# Reshaping a minibinder's interface with a response regulator

The binder covered a mixed surface on a Bacteroidota response regulator: a largely hydrophobic patch formed by two helices, bordered by polar loops and acidic side chains. All structures here were modeled, so every binding effect is a prediction rather than a measurement.

Target: MNKPIYNLLLADDDEDDCIFFKEALDELSLPVNLVTVNDGVELMRFLDVNVLDNLPDILFLDLNMPRKNGYECLTEIKAVKELSGLPVVIFSTSLDSEIVNLMYEKGAVFYIRKPGDFAKLKKVIGEAFAKATVNNFKQPAREQFILQP

Starting binder, an 86-residue miniprotein: MPKRSRRSARAELDEALQKLRELAEAVKDPEFRNNDARFEQAESQFDRYVFFIYHFPDIRALLSEADKEEIDALLREIKRAKRARR

Backbone model:
């Protein structure tokens, strides 16, 4: 039912964002291992290599990445049967309503606007993890899709 | 998100790419990028045009490798400008 350790994957090309994300997880003392990839091509390769045995429990996906952006990645993930069940949390700089609605329609679990300070980052990451684990990583109703600190 | 027009997918792609170039050029000006409202609007508009290009299959199918490299370079300009803000 619950796992002793969850495997989180972060896809984000911003080195500072990756560092802050890791620091937030460490301060929350969540039972997680974090792997990071820094562009969409690396992400899809990581998923392909691990698809049979070692898929992560949840992916935090930045939309603005080079070589292959987060929209392309989400579309490809949901098109591959073995990957389509991977829970995806969108982690983006904006709350454009059409983008948010489309990410929901594509099957993302949560949409998070990247917060501007570390305290808010910890709060939203903790909330996302707690809600995802309680709901077995299923997509919630649209009214609960956007998480804000 | 920008709305589709009756123009060809090529014309719509070219216009979207031109908008991305204009946004990346605008953020090079320190007065522009250090105005929080202007910079945030430019980021939002940039995101919307990138999404537009990749959302519609007929437009996306026209992207050359050179186009993708240009979009990546323009994104790097936006990110560089964000880090340079005071």
């Amino acid at each position: 039912m619950n796992k002793p350790i969850y495997n989180l994957l972060l896809a984000d090309d911003d080195e500072d964002d990756c560092i802050f994300f890791k620091e937030a997880l460490d301060e929350l003392s969540l039972p997680v291992n974090l792997v990071t990839v820094n562009d969409g091509v690396e992400l899809m390769r990581f998923l392909d290599v691990n698809v049979l045995d070692n898929l992560p429990d949840i992916l935090f996906l930045d939309l603005n990445m080079p070589r292959k952006n987060g929209y392309e990645c989400l579309t490809e993930i949901k098109a591959v049967k073995e990957l389509s069940g991977l829970p995806v949390v969108i982690f983006s700089t904006s709350l454009d309503s059409e983008i948010v609605n489309l990410m929901y329609e594509k099957g993302a679990v949560f949409y998070i606007r990247k917060p501007g300070d570390f305290a808010k980052l910890k709060k939203v990451i903790g909330e996302a993890f707690a809600k995802a684990t309680v709901n077995n990583f299923k997509q919630p109703a649209r009214e609960q899709f956007i998480l804000q600190p | 998100m920008p709305k589709r027009s009756r123009r060809s997918a090529r014309a719509e792609l070219d216009e979207a790419l031109q908008k991305l170039r204009e946004l990346a050029e605008a953020v090079k000006d320190p007065e522009f990028r250090n105005n929080d409202a202007r910079f945030e609007q430019a980021e939002s508009q940039f995101d919307r045009y990138v999404f537009f290009i990749y959302h519609f299959p007929d437009i996306r199918a026209l992207l050359s490798e050179a186009d993708k490299e240009e979009i990546d370079a323009l994104l790097r300009e936006i990110k560089r400008a964000k880090r340079a803000r005071r």

The binder's third helix lay across the target's Y71, I99 and L102, while its fifth followed the target loop from N64 to R67. Each candidate was built on the running best and compared with it. Mutations always refer to the binder.

## The hydrophobic patch and its acidic rim

The first candidate was R48N/K82Q. Binder R48 formed a salt bridge with target D96, and K82 only grazed target T93. With these mutations, binding was predicted to be comparable, so the starting design stayed. N48 hydrogen-bonded to target S94, and Q82 made no lasting contact. The bridge seemed dispensable, perhaps because another polar contact replaced it.

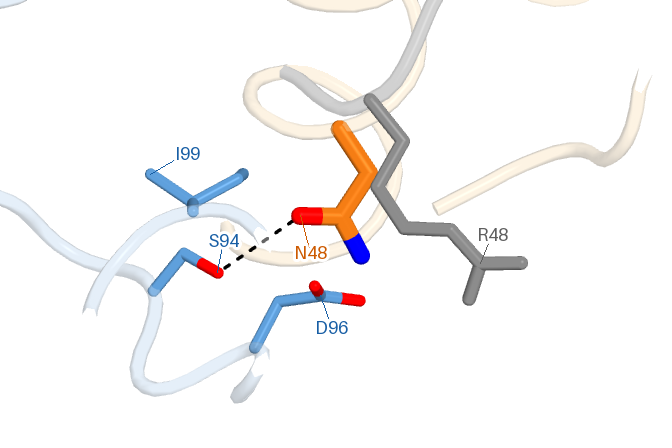
R48N near target S94 and D96, with the old side chain in gray, the new one in orange and target residues in blue. Throughout, dashed lines are the polar contacts of just the one model drawn; the text follows the consensus of the predictions, so the two can differ.

F51K/Y54Q changed two aromatic residues: F51 rested on target Y71, I99 and L102, and Y54 on E72. The pair greatly weakened predicted binding, and no reliable bound arrangement emerged. Burying a charged lysine among hydrophobic side chains was probably costly, although losing the tyrosine may also have mattered.

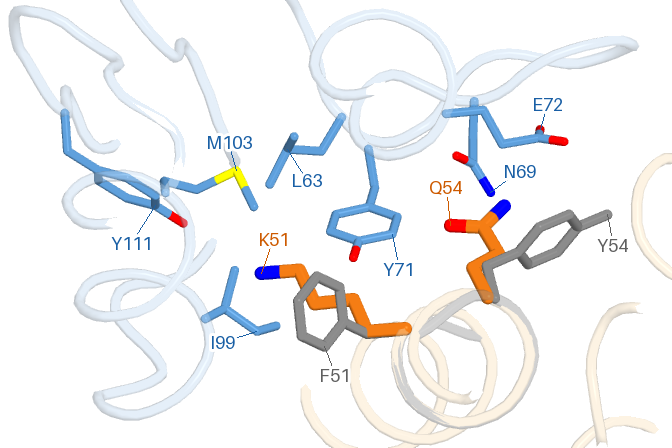
F51K/Y54Q laid onto the earlier design's pose, near target Y71, E72 and I99.

R48K/Y54W altered the residues facing target D96 and E72. This variant was expected to associate about as readily as the running best and was not kept. K48 preserved the bridge, and W54 spread onto target Y71 and L102, but binder H55 lost its contact with L102. The larger ring may simply have traded one contact for another.

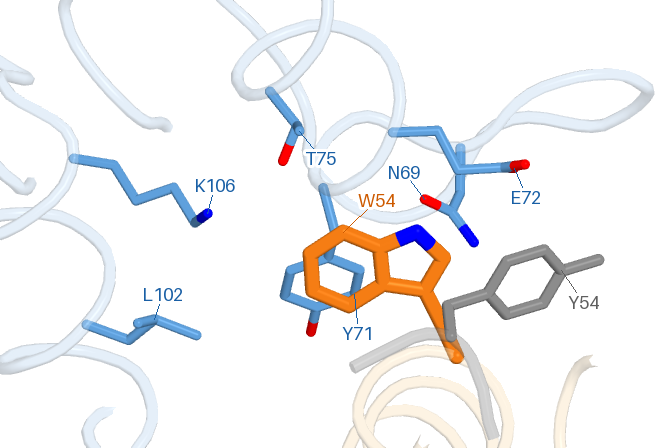
Y54W beside target Y71, E72 and L102.

M1N/F51L replaced M1, which leaned on target E98, and the phenylalanine on the hydrophobic patch. Here, computed affinity stayed about level, and the running best stood. N1 held no stable contact, while L51 still reached target Y71, I99 and L102. Apparently the patch did not require an aromatic ring.

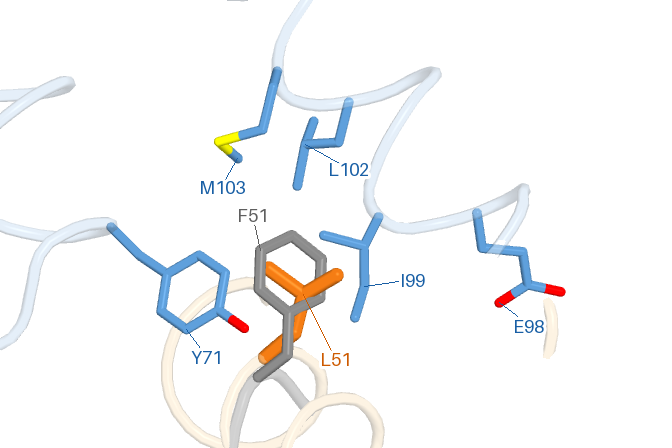
F51L among target Y71, I99 and L102.

F51L/K68R paired the same leucine with a mutation at K68, which had no persistent target contact. After these changes, the binder showed a predicted gain in affinity and became the running best. L51 covered the same residues as F51, while R68 formed a salt bridge with target E72 and a hydrogen bond to the backbone of R67. Since F51L had appeared in a neutral candidate, the arginine was the likelier contributor, though it was never tried alone.

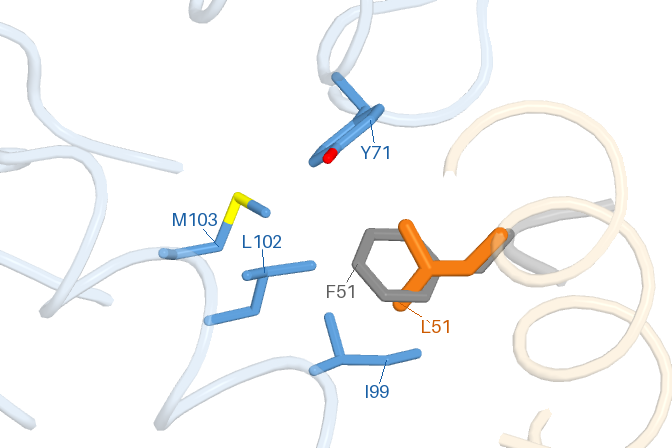
F51L facing target Y71, I99, L102 and M103.

## The loops around N64 and S94

In S44H/H55M, the original serine hydrogen-bonded to target D96 and the original histidine lay against L102. With both replaced, binding was likely to be poorer, and the candidate was dropped. H44 rested on target S94 without the hydrogen bond, while M55 kept the L102 contact. A bulky ring may have suited this loop less well than a small hydroxyl side chain.

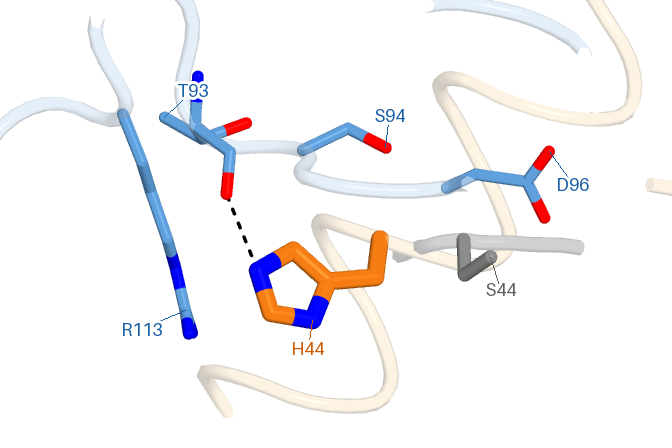
S44H beside target S94 and D96.

D47T/A84E changed D47, a hydrogen-bond partner of target N64, and A84, which had no regular contact with the target. It greatly strengthened predicted binding and became the running best. T47 kept the N64 bond and added packing against target I99, binder S44 switched its hydrogen bond to S94, and E84 stayed clear of the interface. Threonine plausibly suited this boundary, offering a hydroxyl to the loop and a methyl to the patch while removing a negative charge.

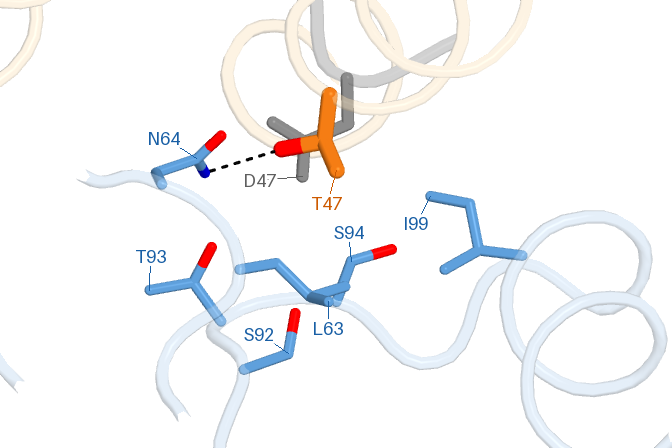
D47T between target N64 and I99.

S44K/T47L replaced the residue bonded to target S94 and the one touching N64 and I99. This variant was predicted to associate far less readily than the running best. K44 lay against target D96 and L47 against L63 and I99, but both hydrogen bonds were gone. Extra bulk apparently could not make up for them, though the two mutations' effects could not be separated.

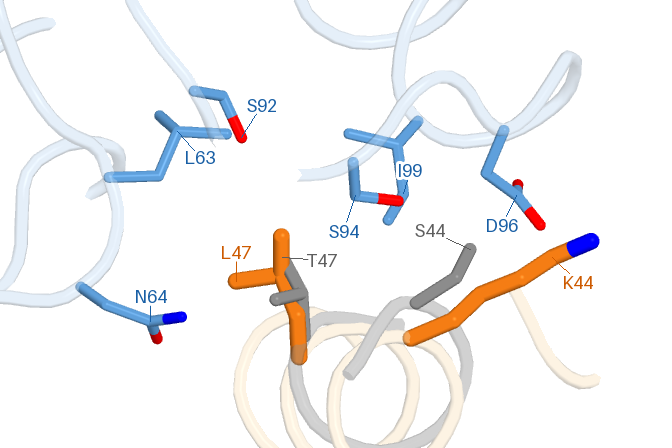
S44K/T47L near target L63, N64, S94, D96 and I99.

K19G/S44T combined a first-helix position lacking stable target contact with the serine bonded to target S94. In the models it raised affinity, and both mutations were carried forward. T44 retained that bond and packed against target S94 and D96, while binder L51 now reached M103 too. The added methyl may have improved the fit without sacrificing the hydroxyl. G19 made no lasting contact, but an indirect effect remained possible.

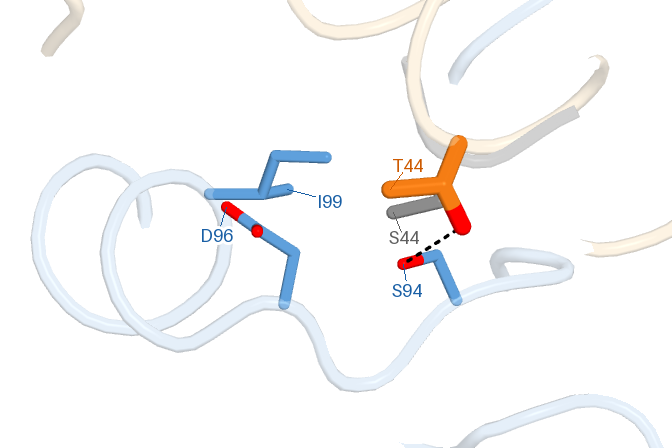
S44T next to target S94 and D96.

E40D/L75F changed E40, which formed a salt bridge with target R113, and L75, which sat on N64 and M65. Afterward, the binder showed a predicted loss in affinity, and the pair was discarded. D40 kept the bridge and F75 additionally touched target D13, but binder K79 lost its packing and backbone hydrogen bond with N64. The larger ring may have crowded the lysine away.

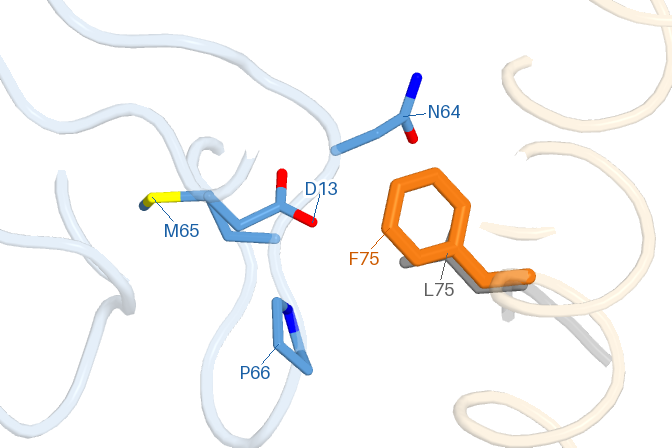
L75F near target D13, N64 and M65.

## The surface from D96 to L102

M1G/R48K came next. In the running best, M1 touched target L102 and made a backbone hydrogen bond with E98, while R48 packed on I99 and bridged to D96 and E98. With these mutations, binding was likely to be comparable, so neither was retained. G1 merely brushed target E105, whereas K48 kept both bridges and the I99 contact. Lysine seemed an adequate substitute, and the terminal contacts seemed to add little.

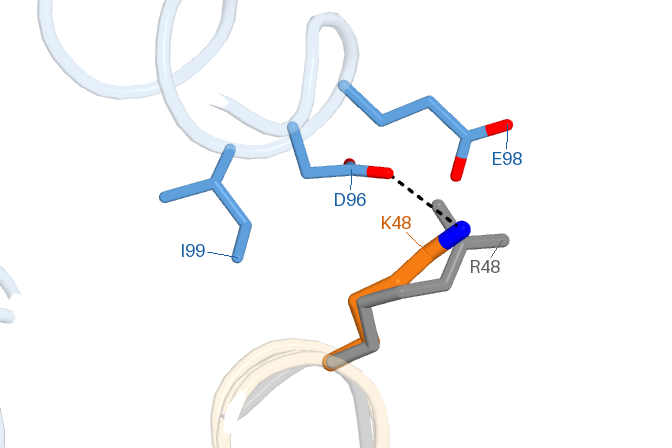
R48K facing target D96, E98 and I99.

P2Y/H55M replaced P2, which scarcely reached target E98, and H55, which packed against and hydrogen-bonded to Y71. It left predicted binding essentially unchanged and was set aside. Y2 rested on target E98, and M55 on Y71 and L102, while binder M1 left L102. New packing may have offset the lost contacts. This result also pointed toward S44H as the cause of the earlier S44H/H55M loss.

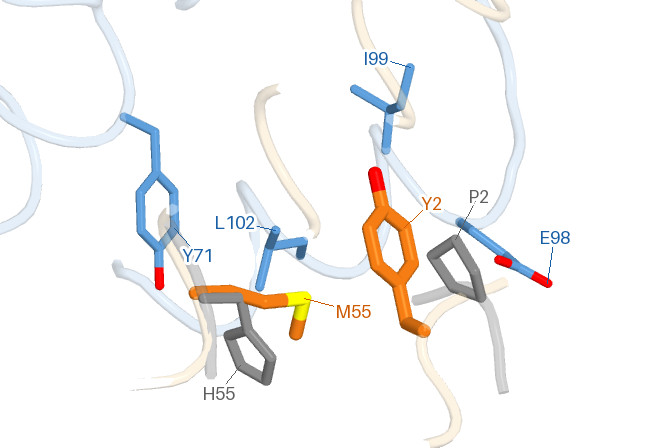
P2Y/H55M near target Y71, E98 and L102.

## The patch and its neighboring loops

L51A/L75V shortened two leucines, one covering target Y71, I99, L102 and M103, the other N64 and M65. The variant was expected to associate far less readily, and modeling found no dependable placement for it. Alanine was probably too small to fill the patch, but the shorter valine could have contributed too.

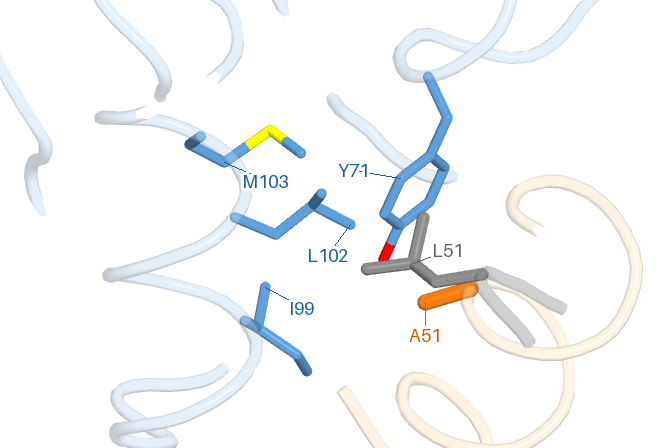
L51A with target Y71, I99, L102 and M103.

M1N/R48K returned to the methionine touching target E98 and L102 and the arginine bridging D96 and E98. Here, modeled affinity held about steady, and the running best remained. N1 only skimmed target E105, and K48 preserved the bridges. As with glycine at position 1, losing the methionine appeared to cost little.

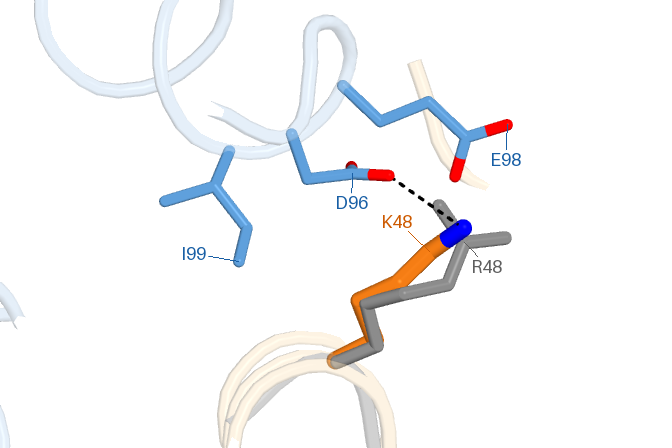
R48K alongside target D96, E98 and I99.

T47D/H55M changed the threonine between target N64 and I99 and the histidine on Y71. After this pair, the binder showed a large predicted loss in affinity. D47 hydrogen-bonded to target N64, T93 and S94 but no longer packed on I99, and binder T44 lost its S94 bond. M55 touched target Y71, L102 and K106. Because H55M had been tolerated alongside P2Y, aspartate was the likelier cause. Its added hydrogen bonds may not have repaid the cost of shielding a charge from water.

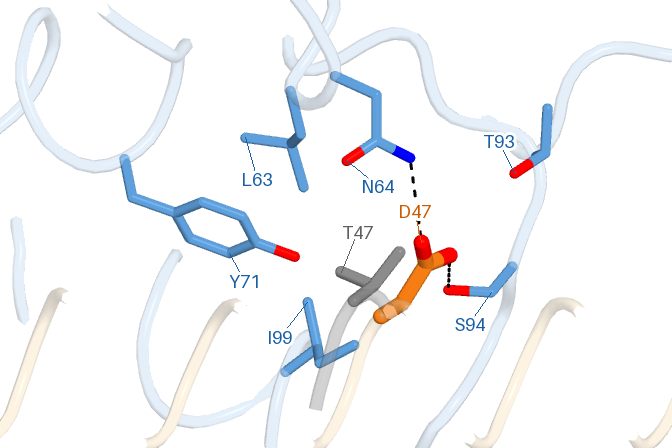
T47D among target N64, T93, S94 and I99.

T47S/R48E altered the same threonine and the arginine paired with target D96 and E98. With these mutations, binding was likely to be far poorer. S47 kept the N64 bond, but neither new residue reached target I99, and E48 placed a negative charge beside D96. Repulsion and lost packing probably both contributed.

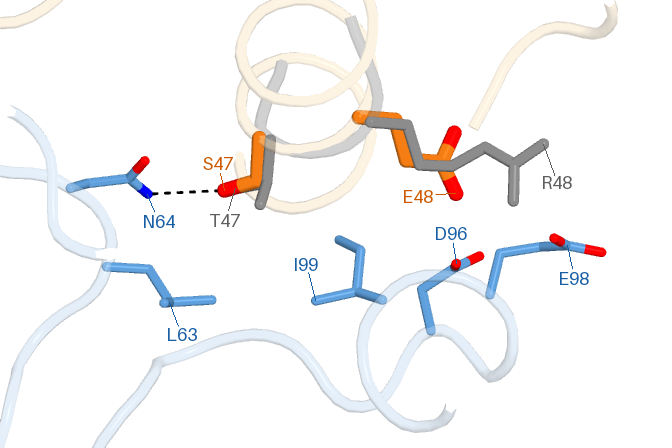
T47S/R48E near target N64, D96, E98 and I99.

## What the target's surface favored

The best design overall carried K19G, S44T, D47T, F51L, K68R and A84E. It was predicted to bind far better than the start, with a confidently modeled interface.

Final binder: MPKRSRRSARAELDEALQGLRELAEAVKDPEFRNNDARFEQAETQFTRYVLFIYHFPDIRALLSEADREEIDALLREIKRAKRERR

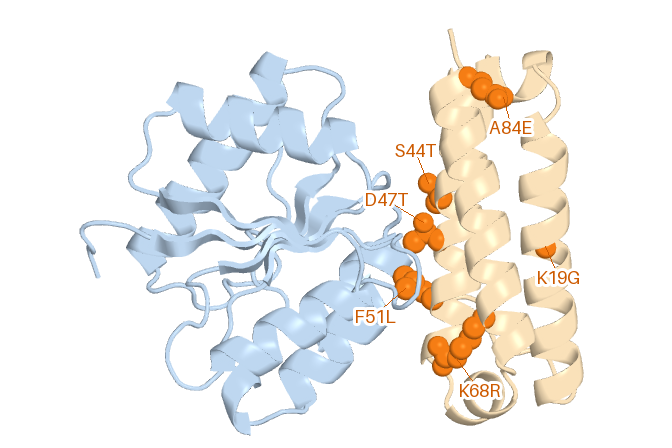
The final complex, with the target in pale blue, the binder in pale orange and side chains that differ from the start as orange spheres.

The predictions favored a substantial hydrophobic side chain, leucine or phenylalanine, at binder position 51, facing target Y71, I99 and L102. At 44 and 47 they favored threonine, which combined hydrogen bonds to target S94 and N64 with close packing. Arginine at 68 suited target E72, and L75 with K79 fitted the N64 loop. Position 48 accepted arginine or lysine beside the acidic rim, and asparagine in the starting design, while the N-terminus was permissive. Most of these preferences were inferred from paired mutations.

The choices to avoid, on the same predictions, were lysine or alanine at 51, bulky residues at 44, aspartate, leucine or serine at 47, and a negative charge at 48. Candidates with phenylalanine or valine at 75 also fared worse. Overall, the models favored nonpolar cover on the patch, compact hydroxyl side chains along the loops and positive charge facing the acidic rim.